# Side-chain changes in a nanobody directed at an Actinomadura pentapeptide repeat-containing protein

Target, a pentapeptide repeat-containing protein from Actinomadura (possibly a single domain): MSGPDLKGVNLLEANLRRTVLLDSALTGAHLTGADLEHANLANAVLHHANLKGVKLWGASLRGADLRGVIGMSEQQIRAVARVDERTRF

Starting nanobody, numbered sequentially along the chain: QVQLVESGGGLVQAGGSLRLSCAASGILSSDAPRGWYRQAPGKERELVAGINLSSGNTYYADSVKGRFTISRDNAKNTVYLQMNSLKPEDTAVYYCAADGDTDDPIDYWGQGTQVTVSS

Folding the sequences together gives this model.
């Protein structure tokens, strides 16, 4: 894991459009209302992150681990973000 | 080159219905999301509904859940937004959007179609 360690970080309503968060540790991150449109979250670990109101249009979640996330369902995430067979829900 | 053309907007009374259509020309990846944004005067543009053309998974903003339905007709390369139980708060320009499937993604947008809901 070579990405930033952002466990439990408060990113409420943060503007993270197009931000590179590849391989990041985001377990328990507070992302409510954050703008992650087109962000690169490939291989990020988002266990139990709060995604309520998050804008995910066009974000990459290829290989990401989303187990336990709240605020958005698997169906909602798959509708707007890019996932692959490695992406866990 | 991808072009998106919206149709179906108009003036409707509260409680009424409209159906928006978005026809695409050109080639879009089936894994790329298609969707509808709206922008009301003085407000930021918001994603209203999205659909993945390959899986059929859908997304709805909380403000429209239960009232709006996004659907697709892949043979016509067209996405629809059925808007029921319209409220004055739904008044906005509605834009069809498609995510580009590139390393430096480029969103494609329609010209917008006005929806006005009178009380």
């Amino acid at each position: 894991m070579s990405g930033p360690d952002l466990k439990g970080v408060n990113l409420l309503e943060a503007n993270l459009r197009r931000t590179v968060l590849l391989d990041s540790a985001l377990t328990g991150a507070h992302l409510t209302g954050a703008d992650l449109e087109h962000a690169n979250l490939a291989n990020a670990v988002l266990h139990h992150a709060n995604l309520k109101g998050v804008k995910l249009w066009g974000a990459s979640l290829r290989g990401a681990d989303l187990r336990g996330v709240i605020g958005m369902s698997e169906q909602q995430i798959r509708a707007v973000a890019r996932v692959d067979e490695r992406t866990r829900f | 080159q991808v072009q998106l053309v919206e149709s179906g907007g108009g003036l409707v009374q509260a409680g009424g219905s409209l159906r928006l259509s978005c026809a695409a020309s050109g080639i879009l990846s089936s894994d790329a999301p298609r969707g509808w944004y709206r922008q009301a005067p003085g407000k930021e543009r918001e994603l209203v509904a999205g659909i993945n053309l390959s899986s059929g998974n859908t997304y709805y903003a909380d403000s429209v859940k239960g009232r709006f339905t996004i659907s697709r007709d892949n043979a016509k390369n067209t996405v629809y937004l059925q808007m029921n139980s319209l409220k004055p708060e739904d008044t906005a320009v509605y834009y069809c959007a498609a995510d580009g499937d590139t390393d430096d993604p480029i969103d494609y947008w329609g010209q917008g179609t006005q929806v006005t809901v009178s009380s």

All structures and binding changes described here are computational predictions, not measurements.

## CDR1, CDR2 and neighbouring CDR3 positions

The P33I variant, in CDR1, looks like a step backward in predicted binding from the starting design. That design remains the template, the best so far and the basis for the next change. Binder Pro33 rests against target Trp57 and Val80, whereas the variant cannot be placed reliably. Isoleucine is also nonpolar, so the contacts offer no clear explanation.

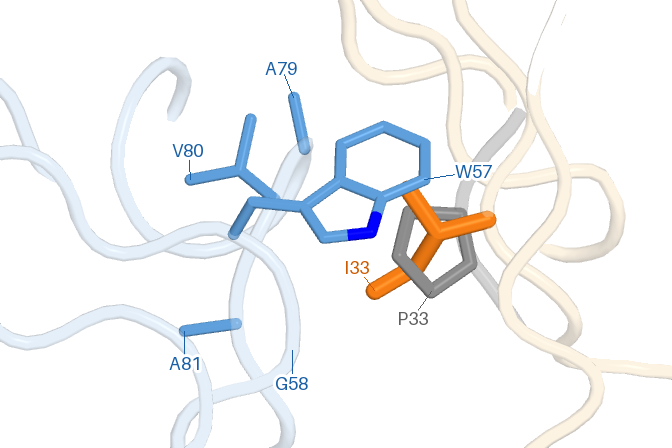
P33I near target Trp57 and Val80, with the old side chain gray, the new one orange and target residues blue. Each close-up shows one of several predicted models, with close polar atoms joined by dashes; the text goes by what most predictions agree on, which may be fewer bonds.

If P33Y, N57S, A98G and D101H are made together, binding is likely to be far poorer. No dependable complex emerges from these changes, which span all three CDRs. Tyrosine may crowd the space beside target Trp57 and Val80, and serine shortens a side chain that lay along target Gln75, Arg78 and Ala79. Binder Ala98 and Asp101 had only marginal contacts.

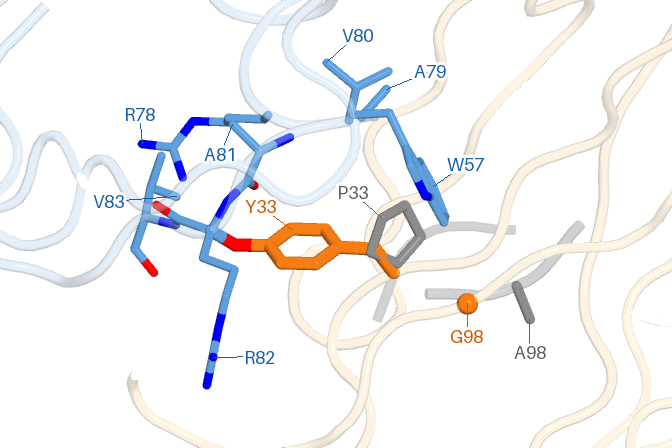
P33Y and A98G near target Trp57, Val80 and Arg82.

Versus the template, G50R in CDR2 with A98G and D101E in CDR3 is predicted to bind much worse, and its orientation is uncertain. The original residues only graze target Ala79, Trp57 and Arg82, respectively. Arginine may not fit where glycine sat, although the changes cannot be separated.

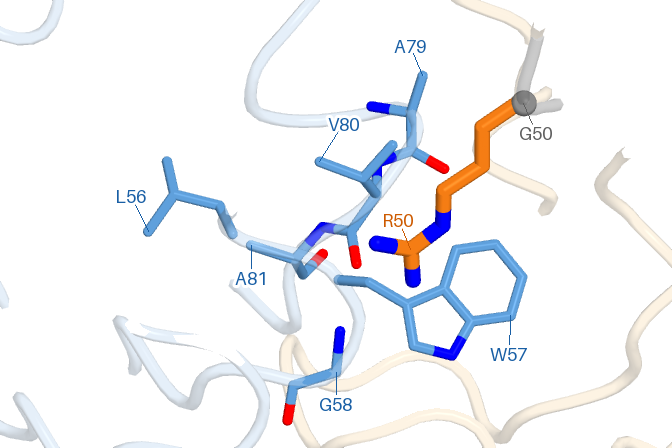
G50R, overlaid on the template's pose, near target Trp57, Ala79 and Val80.

The variant combining P33Y in CDR1 with N52Y, N57Y and Y59N in CDR2 looks like a large step backward in the model, which finds no convincing arrangement for it. New aromatic rings appear at positions facing target Trp57 and residues 75–80, while the ring that covered target Met72, Gln76 and Val80 is removed. Both crowding and lost packing are plausible causes.

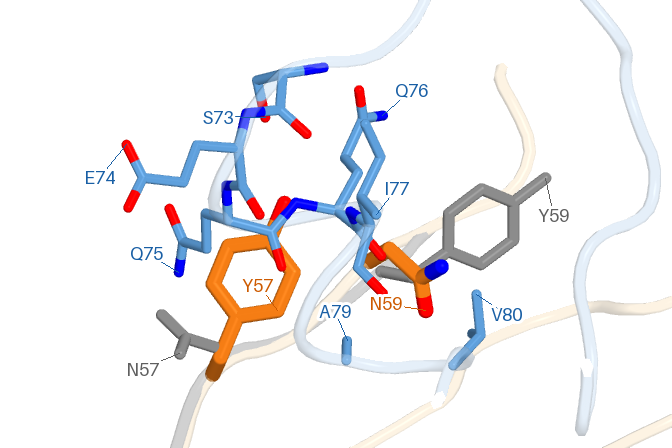
N57Y and Y59N, overlaid on the template's pose, near target Gln75, Gln76, Ala79 and Val80.

If Y59T alone is made in CDR2, binding is likely to be poorer. Threonine keeps contact with target Gln76 and meets Ala79, but no longer reaches Met72 or Val80. Binder Thr58 also loses its hydrogen bond to target Gln75, and binder Asp99 its packing against Trp57. This largely nonpolar patch appears to need the reach of the tyrosine ring.

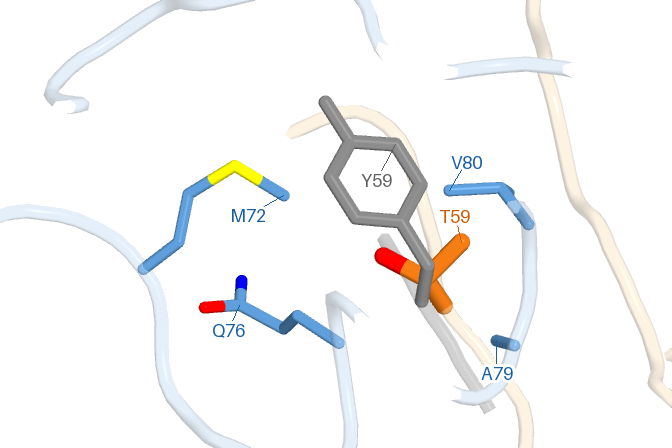
Y59T beside target Met72, Gln76, Ala79 and Val80.

## Loop positions facing target residues 75–83 and Trp57

Versus the template, T102V in CDR3 is predicted to bind about equally well and is not retained. Exchanging a hydroxyl for a methyl group turns a glancing contact with target Arg82 into closer packing, without evident benefit.

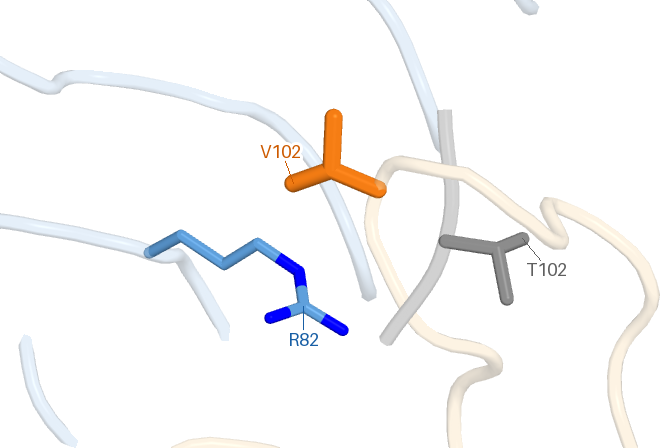
T102V beside target Arg82.

The I51M variant, in CDR2, looks neutral in the model, and the template is unchanged. Either side chain only brushes target Ala79. The backbone of binder Gly100 loses its hydrogen bond to target Arg82, which suggests that this bond is dispensable.

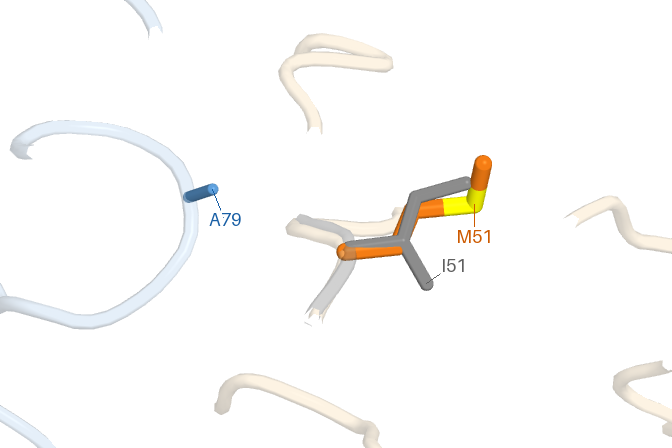
I51M beside target Ala79.

If P33I, N52R and G100D are made, one in each CDR, binding is likely to be better. This variant becomes the template. Binder Asn52 hardly met the target, but Arg52 lies along target Arg78 and donates hydrogen bonds to the backbone of Arg78 and Ala81, a role suited to its long chain and guanidinium group. Ile33 preserves the contacts with target Trp57 and Val80.

Binder Asp100 makes no lasting contact and gives up the Gly100 hydrogen bond. Nearby, however, Asp101 forms a salt bridge with target Arg62, and the backbones of Thr102 and Asp104 bond to target Arg82. Because P33I alone was unfavourable, the gain presumably depends on one or both accompanying changes.

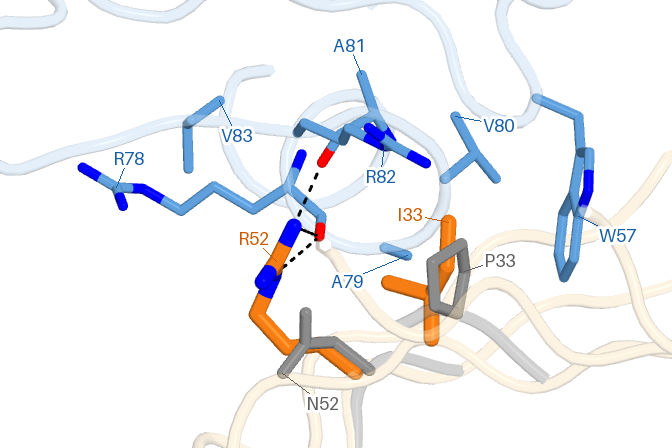
P33I and N52R near target Trp57, Arg78, Val80 and Ala81.

Versus the new template, R34Y in CDR1 with A98R and D101Y in CDR3 is predicted to bind worse. Binder positions 34 and 98 remain at the fringe of target Trp57. Tyr101 trades the salt bridge to target Arg62 for a main-chain hydrogen bond, leans on Arg82 and bonds to the backbone of Ala81 and Val83. Binder Arg52 meanwhile loses its hold on target Arg78 and Ala81, so the new contacts may come at the expense of more useful ones.

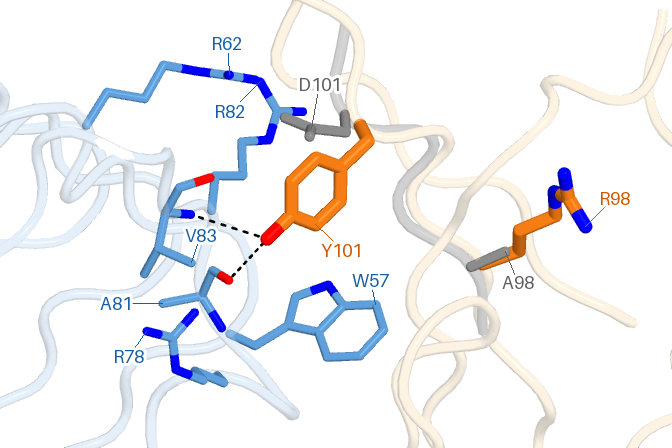
D101Y and A98R near target Trp57, Arg62, Ala81, Arg82 and Val83.

The variant carrying I33F in CDR1 and A97W, D99V and P105T in CDR3 looks like a major setback for predicted binding, with no trustworthy binding mode. Binder Ile33, Ala97 and Asp99 all touch target Trp57, and larger rings at 33 and 97 may overfill that space. Valine also cannot keep the Asp99 salt bridge to target Arg82. Pro105 was peripheral.

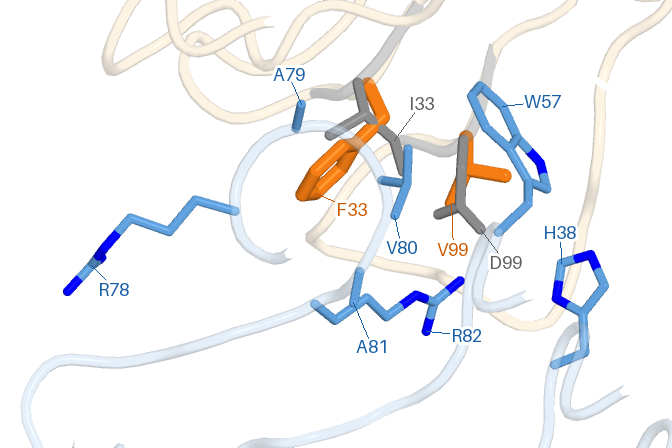
I33F and D99V, overlaid on the template's pose, near target Trp57, Val80 and Arg82.

If R52T and Y59L in CDR2 are combined with D107V in CDR3, binding is likely to be much poorer. The complex cannot be modelled with confidence. Each change removes an established feature: the arginine that reaches the target backbone, the ring over target Met72 and Val80, and the carboxylate that accepts hydrogen bonds from target His38 and Trp57.

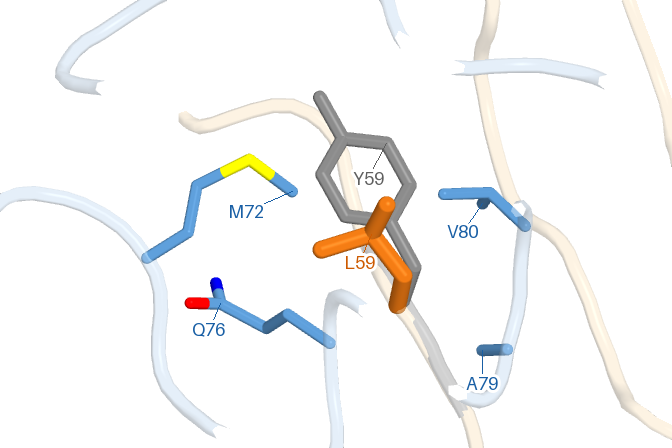
Y59L, overlaid on the template's pose, near target Met72, Gln76 and Val80.

Versus the template, T58S in CDR2 is expected to bind comparably and is not carried forward. Serine keeps a hydroxyl but loses the hydrogen bond to target Gln75, merely skimming that residue, Gln76 and Ala79. The bond apparently contributes little.

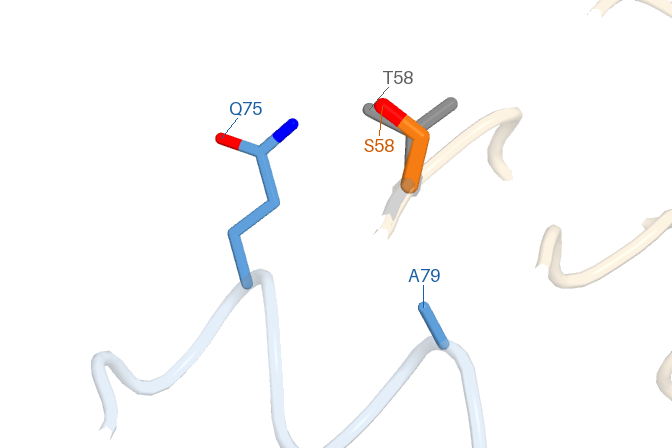
T58S beside target Gln75 and Ala79.

## CDR3 and the flanking positions 33, 52 and 57

The P105Q variant, in CDR3, looks like no real change in predicted binding, and the template stands. Proline only approaches target Arg18, His38 and Arg82, whereas the longer glutamine settles against Arg82. Binder Asp104 loses its backbone hydrogen bond to the same arginine, so the effects may cancel.

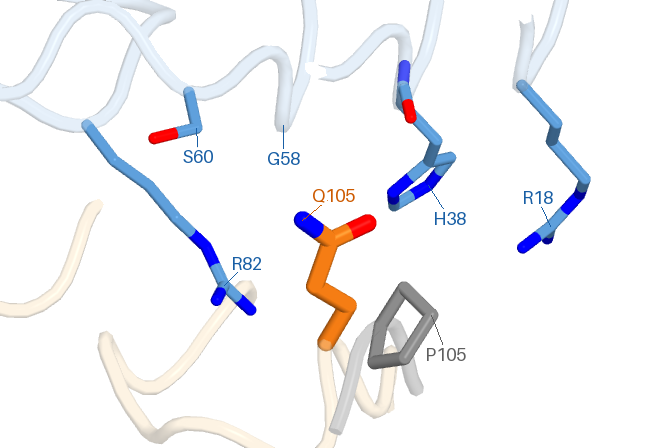
P105Q near target Arg18, His38 and Arg82.

If R52W in CDR2 is made with A98V, I106W and D107W in CDR3, binding is likely to be far poorer, and no reliable placement is found. Tryptophan is poorly suited to reproducing the hydrogen bonds from binder Arg52 to the target backbone, or those between Asp107 and target His38 and Trp57. Positions 98 and 106 had little contact to lose, though added bulk may interfere.

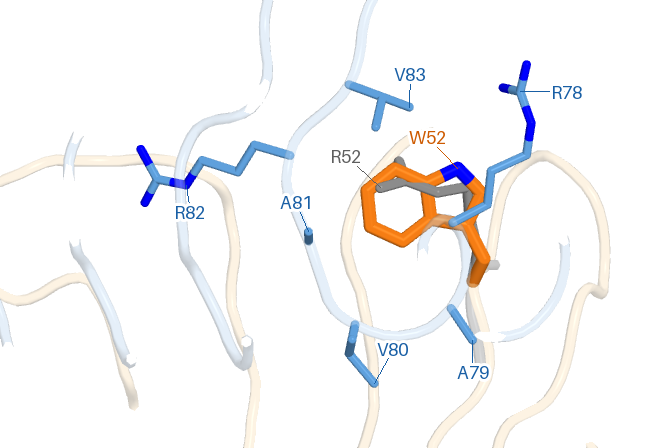
R52W, overlaid on the template's pose, near target Arg78, Ala81 and Arg82.

Versus the template, D99Q in CDR3 is predicted to bind better, and it becomes the next template. Glutamine still lies against target Trp57 but exchanges the salt bridge with Arg82 for a hydrogen bond to the backbone of Val80. Binder Ile33 extends its contacts to target Ala79 and Ala81, while Asn57 lets go of Ala79. This isolated change suggests that a longer, neutral hydrogen-bond donor suits the site better than a negative charge.

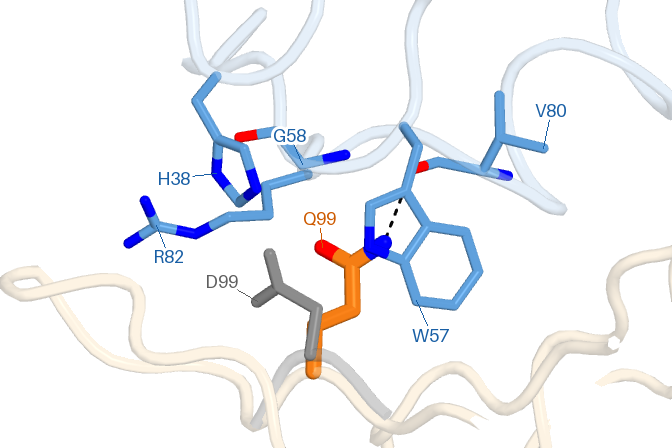
D99Q near target Trp57, Val80 and Arg82.

The variant with I33A, I51L, R52A and D101N, spread across the three CDRs, looks like a large step backward in the model. Binder Ala33 keeps only target Trp57, giving up Ala79, Val80 and Ala81, and Ala52 cannot hydrogen-bond as arginine did. Leu51 stays marginal. Asn101 replaces the salt bridge to target Arg62 with hydrogen bonds and touches Arg82, while the Thr102 backbone also bonds to Arg62. Binder Thr58 and Ala97 disengage from target Gln75 and Trp57. The truncations at 33 and 52 are the likeliest causes, though neither is isolated.

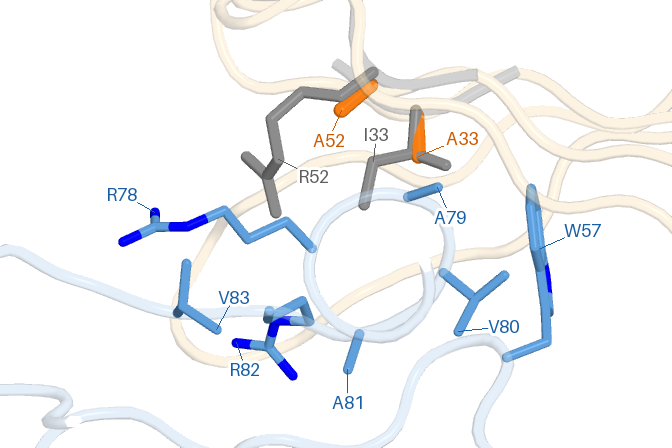
I33A and R52A near target Trp57 and residues 78–81.

If N57D in CDR2 is made with A98M, T102D and I106T in CDR3, binding is likely to be better, and this variant takes over as template. Binder Asp102 keeps the backbone hydrogen bond to target Arg82, nestles against Arg82 and Val83, and bonds to the Val83 backbone. Framework Glu44 gains a salt bridge with target Arg17. Binder Asp57 touches target Gln75 but no longer Arg78, while Met98 and Thr106 contribute little directly. The Ile33 contact with target Ala81 and the Thr58 bond to Gln75 are lost. Added negative charge plausibly complements this arginine-rich surface, but no single change can be credited.

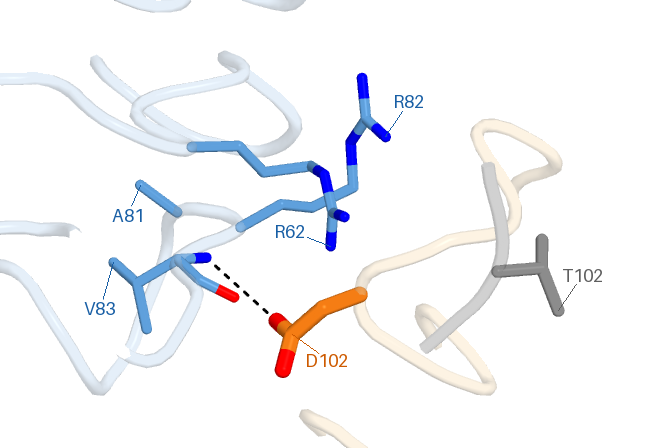
T102D, with the previous binder overlaid on the new pose, near target Arg62, Arg82 and Val83.

Versus this template, I33L, R52Q and Q99L, one in each CDR, are together predicted to bind much worse. Binder Leu33 adds target Ala81 to its contacts, Leu99 meets Trp57, Gly58 and Arg82, and Asp57 regains Arg78. However, Gln52 and Leu99 make none of their predecessors' hydrogen bonds to the target backbone. The Glu44 salt bridge also disappears, as does the packing of binder Ala97 against target Trp57 and of Asp102 against Arg82. Extra nonpolar contact and relief of the like-charge pairing between binder Arg52 and target Arg78 evidently do not compensate.

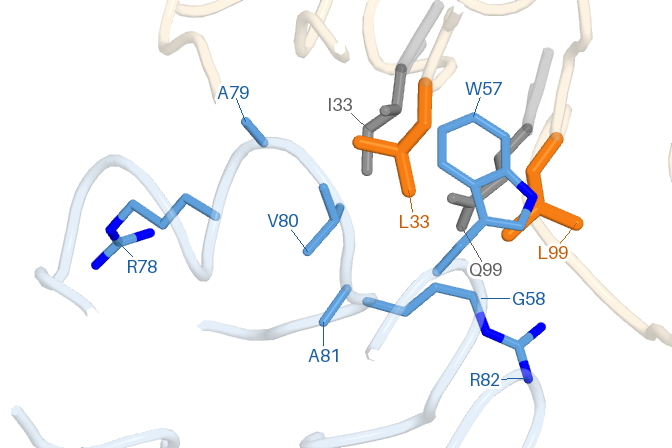
I33L and Q99L near target Trp57, Gly58, Val80 and Arg82.

The variant combining I33L in CDR1 with M98A, Q99V and D102S in CDR3 looks like a step backward in predicted binding, and the template is kept. Binder Leu33 shifts from target Ala79 to Ala81, and Ala98 remains marginal. Val99 touches target Trp57 and Gly58 but cannot bond to the Val80 backbone, while Ser102 keeps only its backbone bond to Arg82. Binder Asp57 and Pro105 gain contact with target Arg78 and Arg82, and Asp101 pairs with Arg62. These gains seem insufficient to offset the losses at Val80 and Val83.

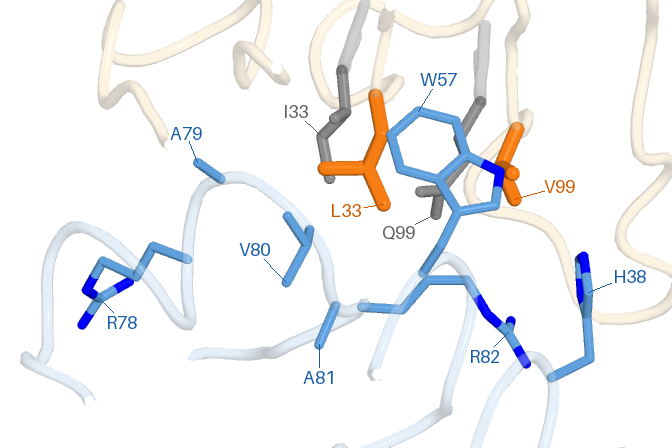
I33L and Q99V near target Trp57, Ala79, Val80 and Ala81.

## The complete interface

The best design overall carries P33I, N52R, N57D, A98M, D99Q, G100D, T102D and I106T. It is predicted to bind far better than the starting nanobody, and its interface is modelled with confidence.

Final nanobody: QVQLVESGGGLVQAGGSLRLSCAASGILSSDAIRGWYRQAPGKERELVAGIRLSSGDTYYADSVKGRFTISRDNAKNTVYLQMNSLKPEDTAVYYCAMQDDDDDPTDYWGQGTQVTVSS

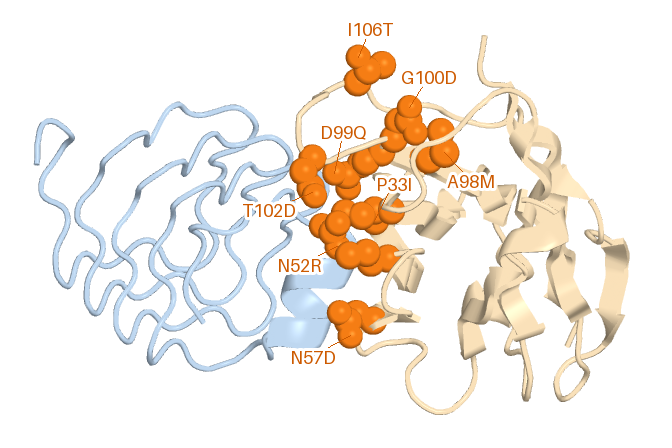
The final complex, with the target pale blue, the binder pale orange and side chains that differ from the start as orange spheres.

The predictions favour a close, mostly nonpolar fit around target Trp57 and Val80, supplied by binder Ile33, Tyr37, Leu47 and Ala97, with Tyr59 extending it over target Met72 and Gln76. Isoleucine at 33 is favoured only alongside other changes. The target's exposed backbone at residues 78–83 calls for hydrogen-bonding side chains: arginine at binder position 52, glutamine at 99 and aspartate at 102. Of these, only Gln99 is supported by a single change.

Around this core, the favoured design places binder Glu44 against target Arg17, Asp103 against Arg62, and Asp107 against His38 and Trp57, while Tyr37 hydrogen-bonds to target Glu37. Conservative changes at binder positions 51 and 58, or glutamine at 105, make little predicted difference. The predictions argue against shortening Tyr59 and, on the evidence of combined changes, against aromatic bulk at 33 or 97, replacing Arg52 or Asp107, and purely nonpolar side chains at 99.